# A two-helix minibinder against a cyclophilin-like protein

A phenylalanine in a loop was the most distinctive feature of the binding site, with side chains from both helices of a 63-residue minibinder gathered around its ring. It belonged to a cyclophilin-like domain-containing protein from Alicyclobacillus, of which the sequence used may represent a single domain.

Target sequence: MPRTIELGEDALTIRLSGLTSIAAFKRKIVIPYKFIANVDTAAPNLQSLIRLGGTSIGDIQDGHFWHGEDWYFLSYEHPDKVISLTLNDYYIGDRLYKVIVVGVDSHQDMKAMIEAKLDHH

Starting binder: NYQYQKEELPFYYEAAEELKELIKFLEKYIKENGGKVPKETKQLLSDFKDTYKFGLKVIKEAQ

The predicted pose of the binder on its target:
Amino acid sequence: MPRTIELGEDALTIRLSGLTSIAAFKRKIVIPYKFIANVDTAAPNLQSLIRLGGTSIGDIQDGHFWHGEDWYFLSYEHPDKVISLTLNDYYIGDRLYKVIVVGVDSHQDMKAMIEAKLDHH
Amino acid sequence: NYQYQKEELPFYYEAAEELKELIKFLEKYIKENGGKVPKETKQLLSDFKDTYKFGLKVIKEAQ
């Protein structure tokens, strides 16, 4: 699997492989639950981000994107089969990431499991 | 909160090299077709070049 989500006690871990890990320049992204404001099962409307270069490929997104001073990590082939994490004050390097969106196979079940973790934190 | 880690430098170098090879492949493909390729191909090349530039920054930050 190019993307997996592992739910730890205090943090969510996204593990990346293949081209996904190359585009991220990371093999894992660790997000403590305290930085997660919201979880959703569809990609947010990114049309306000004029910099979505994948318009000719349509729905496929893979990599780091920016708008203004905010950063976004997008890795999916189907925008309605994703986990979308809205973040507060979460940095990778010196870059503030507002949203991380990853495609996963069981996205509805994953959303429910993440919400359970957020409720306990 | 998370920085790019020095212990991951071998992976960062490997990823940068793979992007470089993908860029070379796409540049050759576009040249061999006289620039007459789908716009998606040119967009992908541009995206790979941006990702490569990002990767070079990651390598510098990890050192």
């Amino acid at each position: 699997m190019p993307r997996t989500i592992e739910l730890g006690e205090d943090a969510l871990t996204i593990r990346l492989s293949g081209l996904t890990s190359i585009a991220a320049f990371k093999r894992k992204i660790v997000i403590p639950y305290k930085f997660i404001a919201n979880v959703d099962t569809a990609a947010p409307n990114l049309q306000s981000l004029i910099r979505l270069g994948g318009t000719s490929i349509g729905d496929i997104q893979d990599g780091h994107f920016w708008h203004g001073e905010d950063w976004y990590f997008l890795s999916y082939e189907h925008p309605d089969k994703v986990i979308s994490l809205t973040l507060n004050d979460y940095y990778i390097g010196d870059r503030l990431y507002k949203v991380i969106v990853v495609g996963v196979d069981s996205h509805q079940d994953m959303k429910a499991m993440i919400e359970a973790k957020l409720d306990h934190h | 909160n998370y920085q790019y880690q020095k212990e991951e430098l071998p992976f960062y170098y490997e990823a940068a090299e793979e992007l470089k090879e993908l860029i070379k492949f796409l540049e050759k493909y576009i040249k061999e077709n006289g620039g007459k390729v789908p716009k998606e191909t040119k967009q992908l090349l541009s995206d790979f070049k941006d990702t490569y530039k990002f990767g070079l920054k990651v390598i510098k930050e990890a050192q």

That residue was the target's Phe25. Binder helix 1 lay against it and against the neighbouring Ile22, Lys26 and Arg27. Helix 2 reached the target's Ile57, His64 and Arg95, while the binder's amino-terminal loop ran alongside target residues Tyr90 to Gly93.

All structures and binding outcomes described here were computed, and none was tested by experiment. Each mutant carried one substitution in the binder and was compared with the current lead, the best design up to that point.

## The start of helix 2 and the helix 1 region

Lys39Ala, in helix 2, left predicted affinity essentially unchanged. Neither the lysine nor the alanine held a steady contact with the target, so removing the long, charged side chain appeared to cost the interface nothing. The starting design remained the current lead.

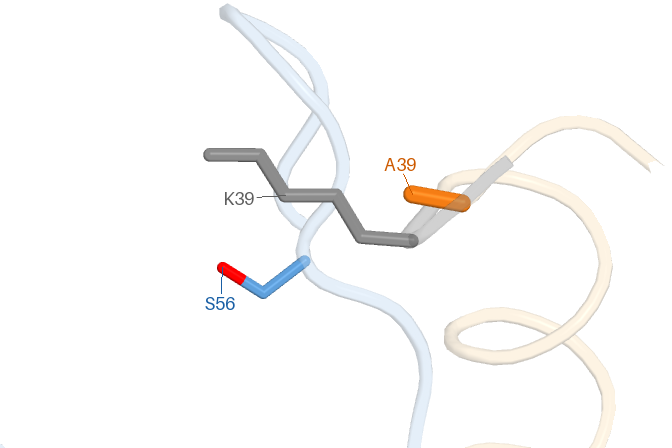
Lys39Ala near target Ser56, with the old side chain in gray, the new one in orange and the target in blue. These views use one predicted model apiece and draw its polar contacts as dashes; the text follows the consensus of the predictions, so the two can differ.

Glu8Ala, in helix 1, was predicted to diminish binding greatly. The glutamate had formed a salt bridge with the target's Arg27, and without it the binder could not be placed with confidence. Alanine has neither the reach nor the charge to pair with arginine, which suggested that this bridge helped to fix helix 1 in position.

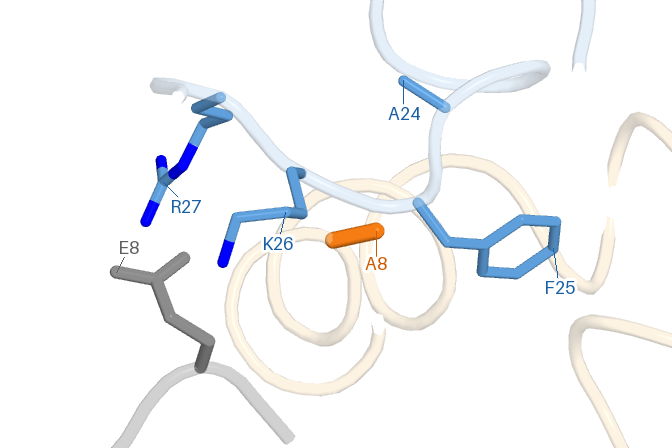
Glu8Ala, laid onto the earlier design's pose, beside target Phe25, Lys26 and Arg27.

With Lys39Ser, predicted affinity stayed about level. The small, polar serine found no lasting partner on the target, just as lysine and alanine had found none. This helix 2 position seemed to lie outside the working interface.

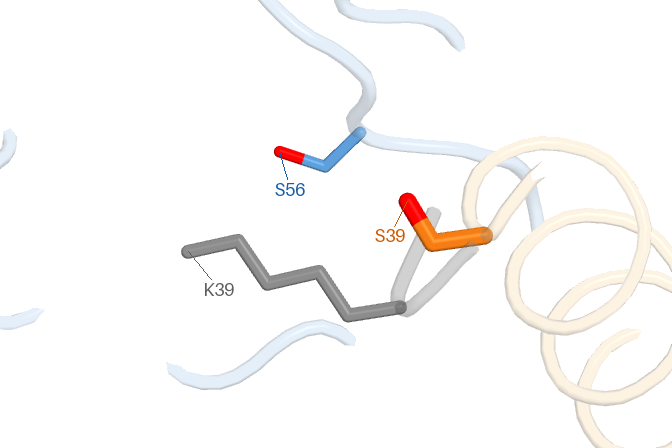
Lys39Ser near target Ser56.

Predicted affinity decreased with Ala15Glu, in helix 1. The alanine had rested against the target's Ile22 and Phe25, whereas the mutant gave no reliable binding arrangement. A methyl group lets a helix approach a hydrophobic surface closely, and the longer, charged glutamate probably suited neither the space nor its nonpolar surroundings.

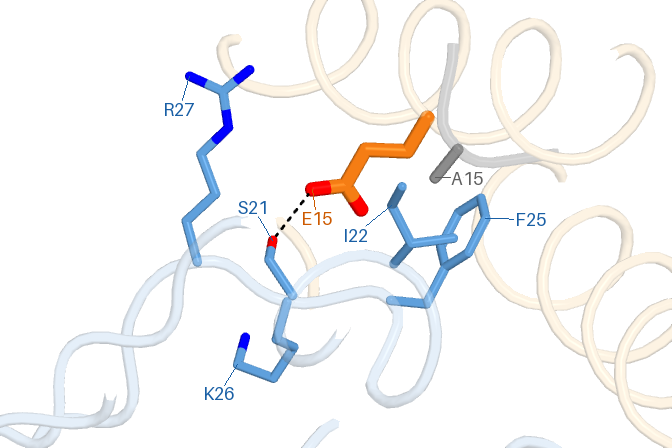
Ala15Glu with target Ser21, Ile22, Phe25, Lys26 and Arg27.

The Tyr12Leu mutant, also altered in helix 1, was predicted to bind about as well as the current lead. Leucine took over the tyrosine's contact with target Phe25, suggesting that an aliphatic group could do this job. Elsewhere, binder Glu8 switched its salt bridge from target Arg27 to Lys26, and binder Tyr4 gained a hydrogen bond to the Phe25 backbone. Binder Glu40 and Val58 lost touch with target Ile57 and Phe25, respectively. The rearrangement brought no net benefit, and tyrosine was retained.

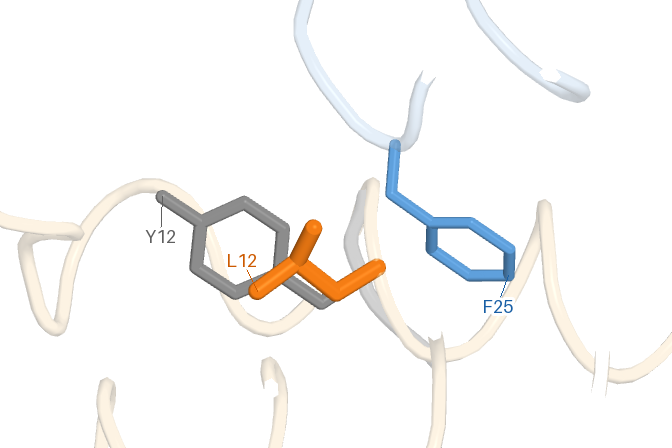
Tyr12Leu against target Phe25.

Gln5Asp, in the amino-terminal loop, made no appreciable difference to predicted affinity. Neither side chain engaged the target consistently. A backbone hydrogen bond between binder Tyr2 and target Tyr91 disappeared without evident penalty, a hint that this loop could accommodate some rearrangement.

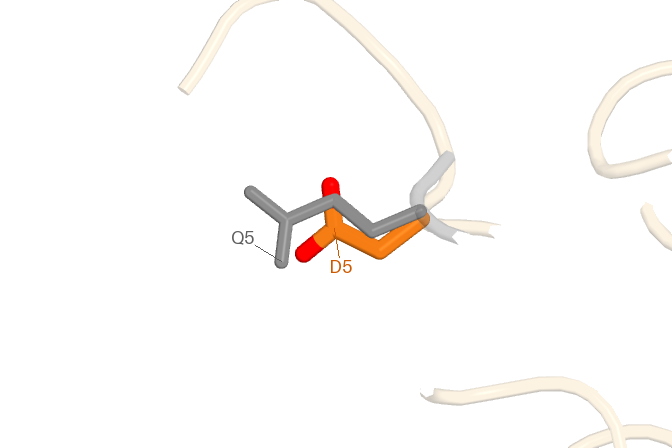
Gln5Asp, with no target residue close enough to be shown.

Glu18Lys, in helix 1, was predicted to boost binding. Both residues lay against the target's Ile22, as either can through the methylene groups of its side chain, and no new salt bridge appeared. The contacts therefore did not explain the gain, although reversing the charge may have altered the broader electrostatics or the stability of the helix. This mutant became the current lead, and Lys18 was carried forward.

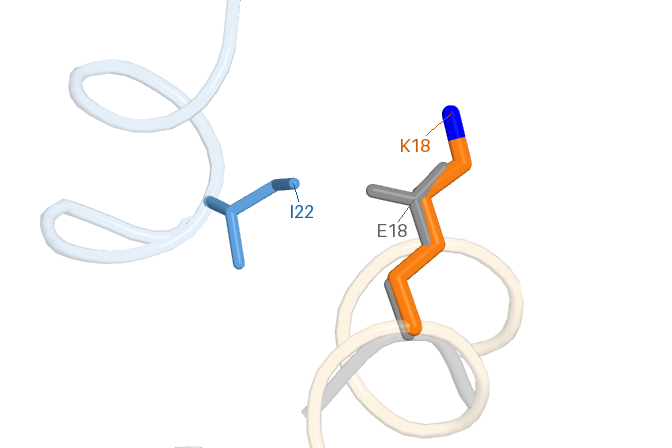
Glu18Lys beside target Ile22.

## The acidic residues of helix 2

Predicted affinity was much the same after Asp50Leu. The aspartate had only grazed the target's Arg51, Leu52 and Gly53, and leucine did likewise. A hydrophobic side chain generally pays off when it buries surface, and this one apparently sat too far out to do so.

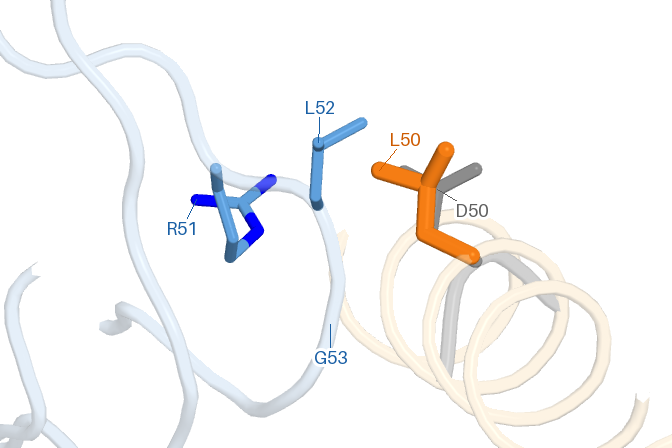
Asp50Leu near target Arg51, Leu52 and Gly53.

Asp47Ala, one helical turn earlier, also had little effect on predicted binding. In the current lead, the aspartate had touched target Arg51, Gly54 and Thr55, forming a salt bridge with the arginine and a hydrogen bond to the backbone of Ser56. Alanine kept only the Thr55 contact. Polar interactions often do little more than repay the cost of displacing water, which may be why these proved dispensable.

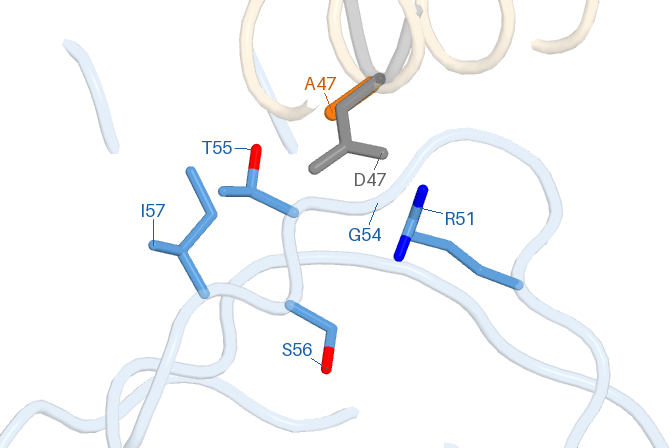
Asp47Ala with target Arg51, Gly54, Thr55, Ser56 and Ile57.

The Glu61Asp mutant was predicted to bind worse. Near the end of helix 2, the glutamate had paired with the target's Arg95, despite lying close to the like-charged Asp94. Aspartate kept the charge but made no steady contact, probably because it was one methylene group too short. Further along the helix, binder Gln43 gained a contact with target Ile57, while binder Asp47 and Thr51 parted from target Gly54 and Gly53, respectively.

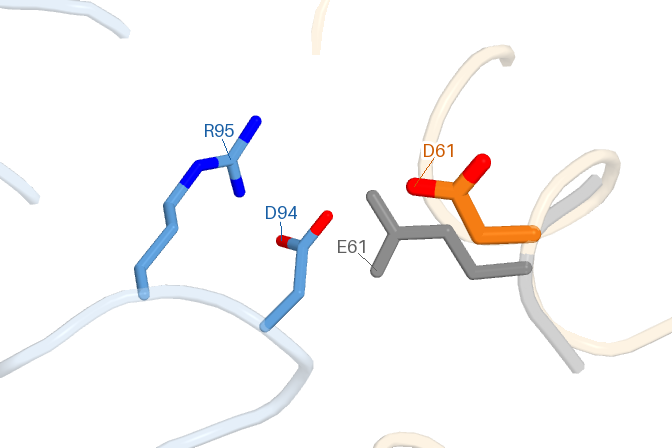
Glu61Asp beside target Asp94 and Arg95.

## The binder's phenylalanines and the flank of helix 2

Predicted affinity was lower with Phe11Tyr, in helix 1. The phenylalanine had fitted against target Ser21, Phe25, Lys26 and Arg27, but tyrosine retained only Arg27. Its hydroxyl group may have been hard to accommodate without a hydrogen-bonding partner, displacing the ring. Helix 2 adjusted too, as binder Gln43 met target Ile57 and binder Thr51 left target Gly53.

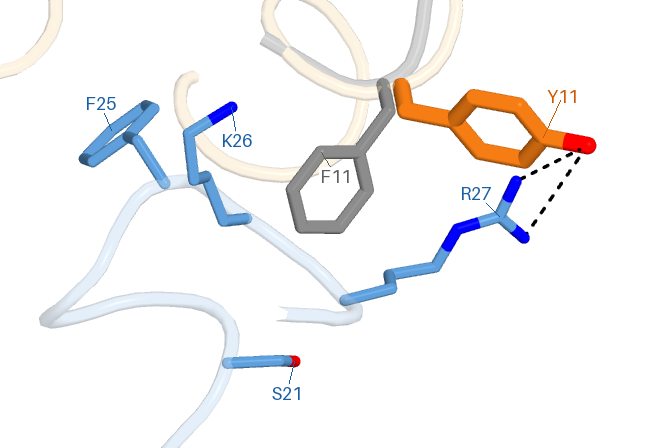
Phe11Tyr with target Ser21, Phe25, Lys26 and Arg27.

Phe54Ser, in helix 2, decreased predicted affinity. The phenyl ring had nestled against the target's His64, Trp71 and Arg95, whose flat side chains make good partners for an aromatic group. Serine held none of these contacts, and the binder shifted on the target. Its Gln43 reached target Ile57, but its Tyr2 lost a backbone hydrogen bond to target Gly93, and its Tyr4 came away from target Lys26 and Ile92. The ring thus seemed to help seat the whole binder.

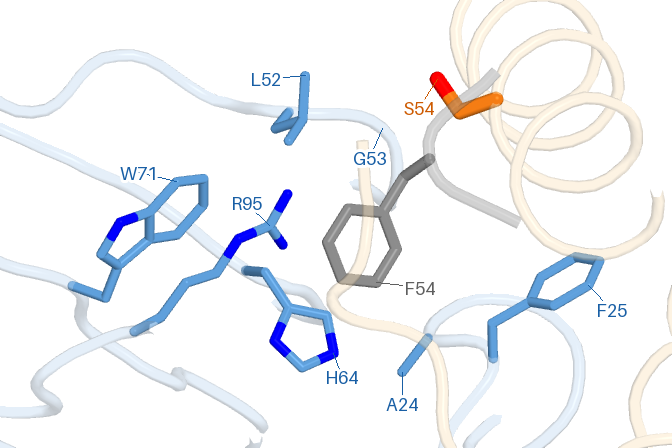
Phe54Ser among target residues including Phe25, His64, Trp71 and Arg95.

Asp50Gln produced no real change in predicted affinity. Glutamine only brushed target Leu52 and Gly53, and a new contact between binder Tyr2 and target Val30 brought no apparent advantage. Acidic, hydrophobic and neutral polar residues had now performed alike at this peripheral position.

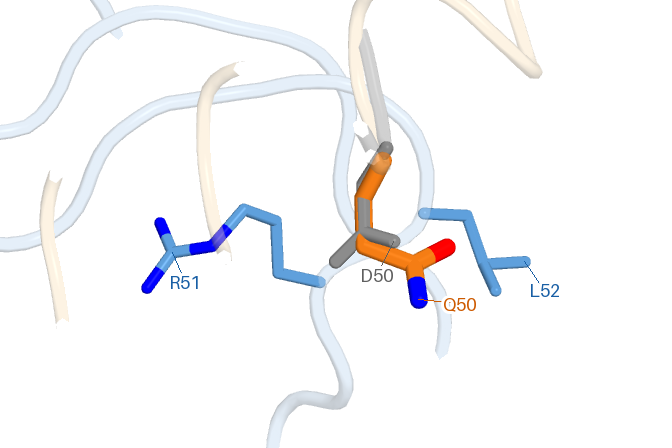
Asp50Gln near target Arg51 and Leu52.

The Glu40Arg mutant, altered early in helix 2, was predicted to bind on a par with the current lead. The glutamate had leaned on the target's Ile57, while arginine made no persistent contact. That touch between a charged side chain and a nonpolar one presumably contributed little.

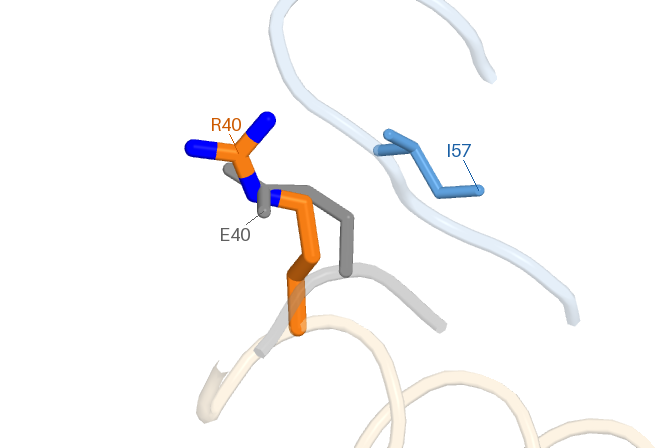
Glu40Arg beside target Ile57.

Phe54His was predicted to diminish binding sharply. Histidine barely reached target His64 and Arg95 and lost the contact with Trp71. Binder Val58 also separated from target Phe25, and the salt bridge from binder Glu61 to target Arg95 broke. Together with the serine mutant, this suggested a need for a large nonpolar side chain, which the smaller, polar imidazole could not meet. Why histidine fared worse than serine was less clear.

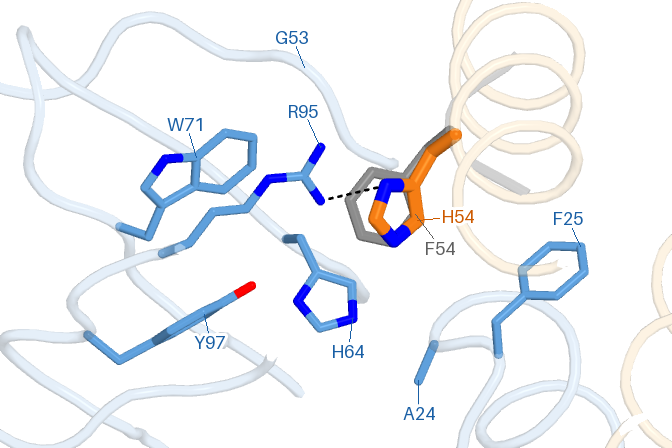
Phe54His among target residues including His64, Trp71, Arg95 and Tyr97.

With Phe11Trp, predicted affinity increased greatly. Tryptophan preserved the phenylalanine's contacts with target Ser21, Phe25, Lys26 and Arg27 and extended them to Ile22. The broad indole probably covered more of this surface, so the difficulty with tyrosine was more likely its hydroxyl group than its size.

The amino-terminal loop also rearranged. Binder Gln3 formed hydrogen bonds with target Tyr90 and with the backbones of Val30 and Tyr91. Meanwhile, binder Tyr2 lost its hydrogen bond to target Gly93, and binder Tyr4 left target Lys26 and Ile92. This mutant, carrying both Trp11 and Lys18, became the current lead.

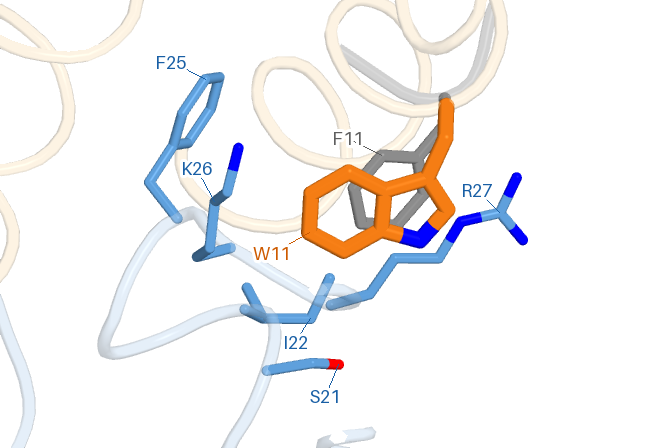
Phe11Trp with target Ser21, Ile22, Phe25, Lys26 and Arg27.

## The amino-terminal end of the binder

The Glu8Leu mutant was predicted to bind far worse. Leucine could not replace the salt bridge to target Arg27 and made no steady contact of its own. The hydrogen bonds from binder Gln3 to target Val30, Tyr90 and Tyr91 vanished as well. Since both alanine and the bulkier leucine had incurred heavy penalties, the negative charge was probably what mattered at position 8.

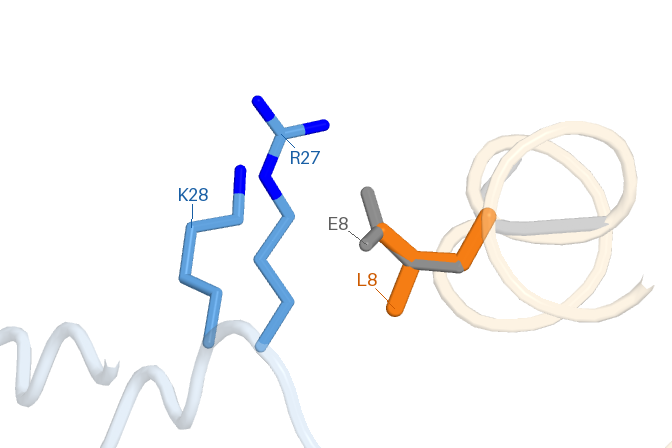
Glu8Leu beside target Arg27 and Lys28.

Gln3Glu left predicted affinity roughly where it was. The glutamine had hydrogen-bonded to target Val30, Tyr90 and Tyr91 and rested on Ile92, whereas glutamate kept no stable contact. Binder Gln5 also drew away from target Gly93. These losses did not account for the neutral outcome, but they suggested that the benefit of Trp11 had come mainly from its own packing rather than from the rearranged loop.

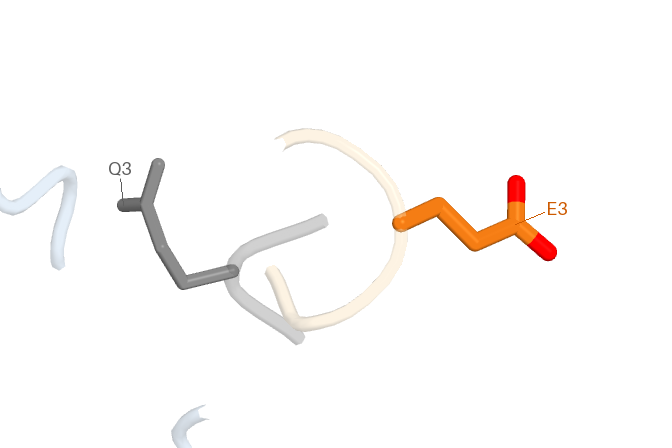
Gln3Glu, with the earlier binder laid onto the new pose and no target residue near enough to be shown.

## The interface as a whole

The best design combined Glu18Lys with Phe11Trp. It was predicted to bind far better than the starting design, and its interface was modelled with confidence.

Final binder: NYQYQKEELPWYYEAAEKLKELIKFLEKYIKENGGKVPKETKQLLSDFKDTYKFGLKVIKEAQ

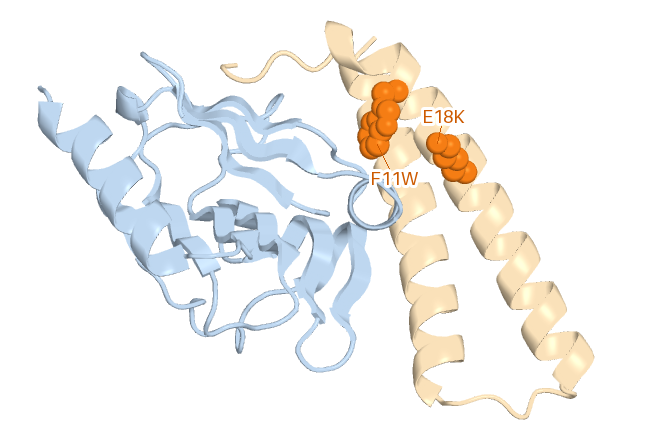
The final complex, with the target in pale blue, the binder in pale orange and the substituted Trp11 and Lys18 side chains as orange spheres.

The predictions favored hydrophobic packing on both helices, each flanked by a salt bridge. On helix 1, the target surface around Ile22 and Phe25 was best served by tryptophan at binder position 11 and a small alanine at 15, with glutamate at 8 to meet target Arg27. Position 12 accepted tyrosine or leucine, and lysine was preferred to glutamate at 18 for reasons that remained uncertain. On helix 2, the predictions favored phenylalanine at 54 against target His64, Trp71 and Arg95, and glutamate at 61, long enough to reach that arginine.

Binder positions 3, 5, 39, 40, 47 and 50 tolerated the substitutions tried, even where these removed convincing contacts. The changes to avoid, according to the predictions, were removing the charge at 8, shortening the acid at 61, placing a bulky charged residue at 15, and exchanging the nonpolar rings for tyrosine at 11 or a smaller polar residue at 54.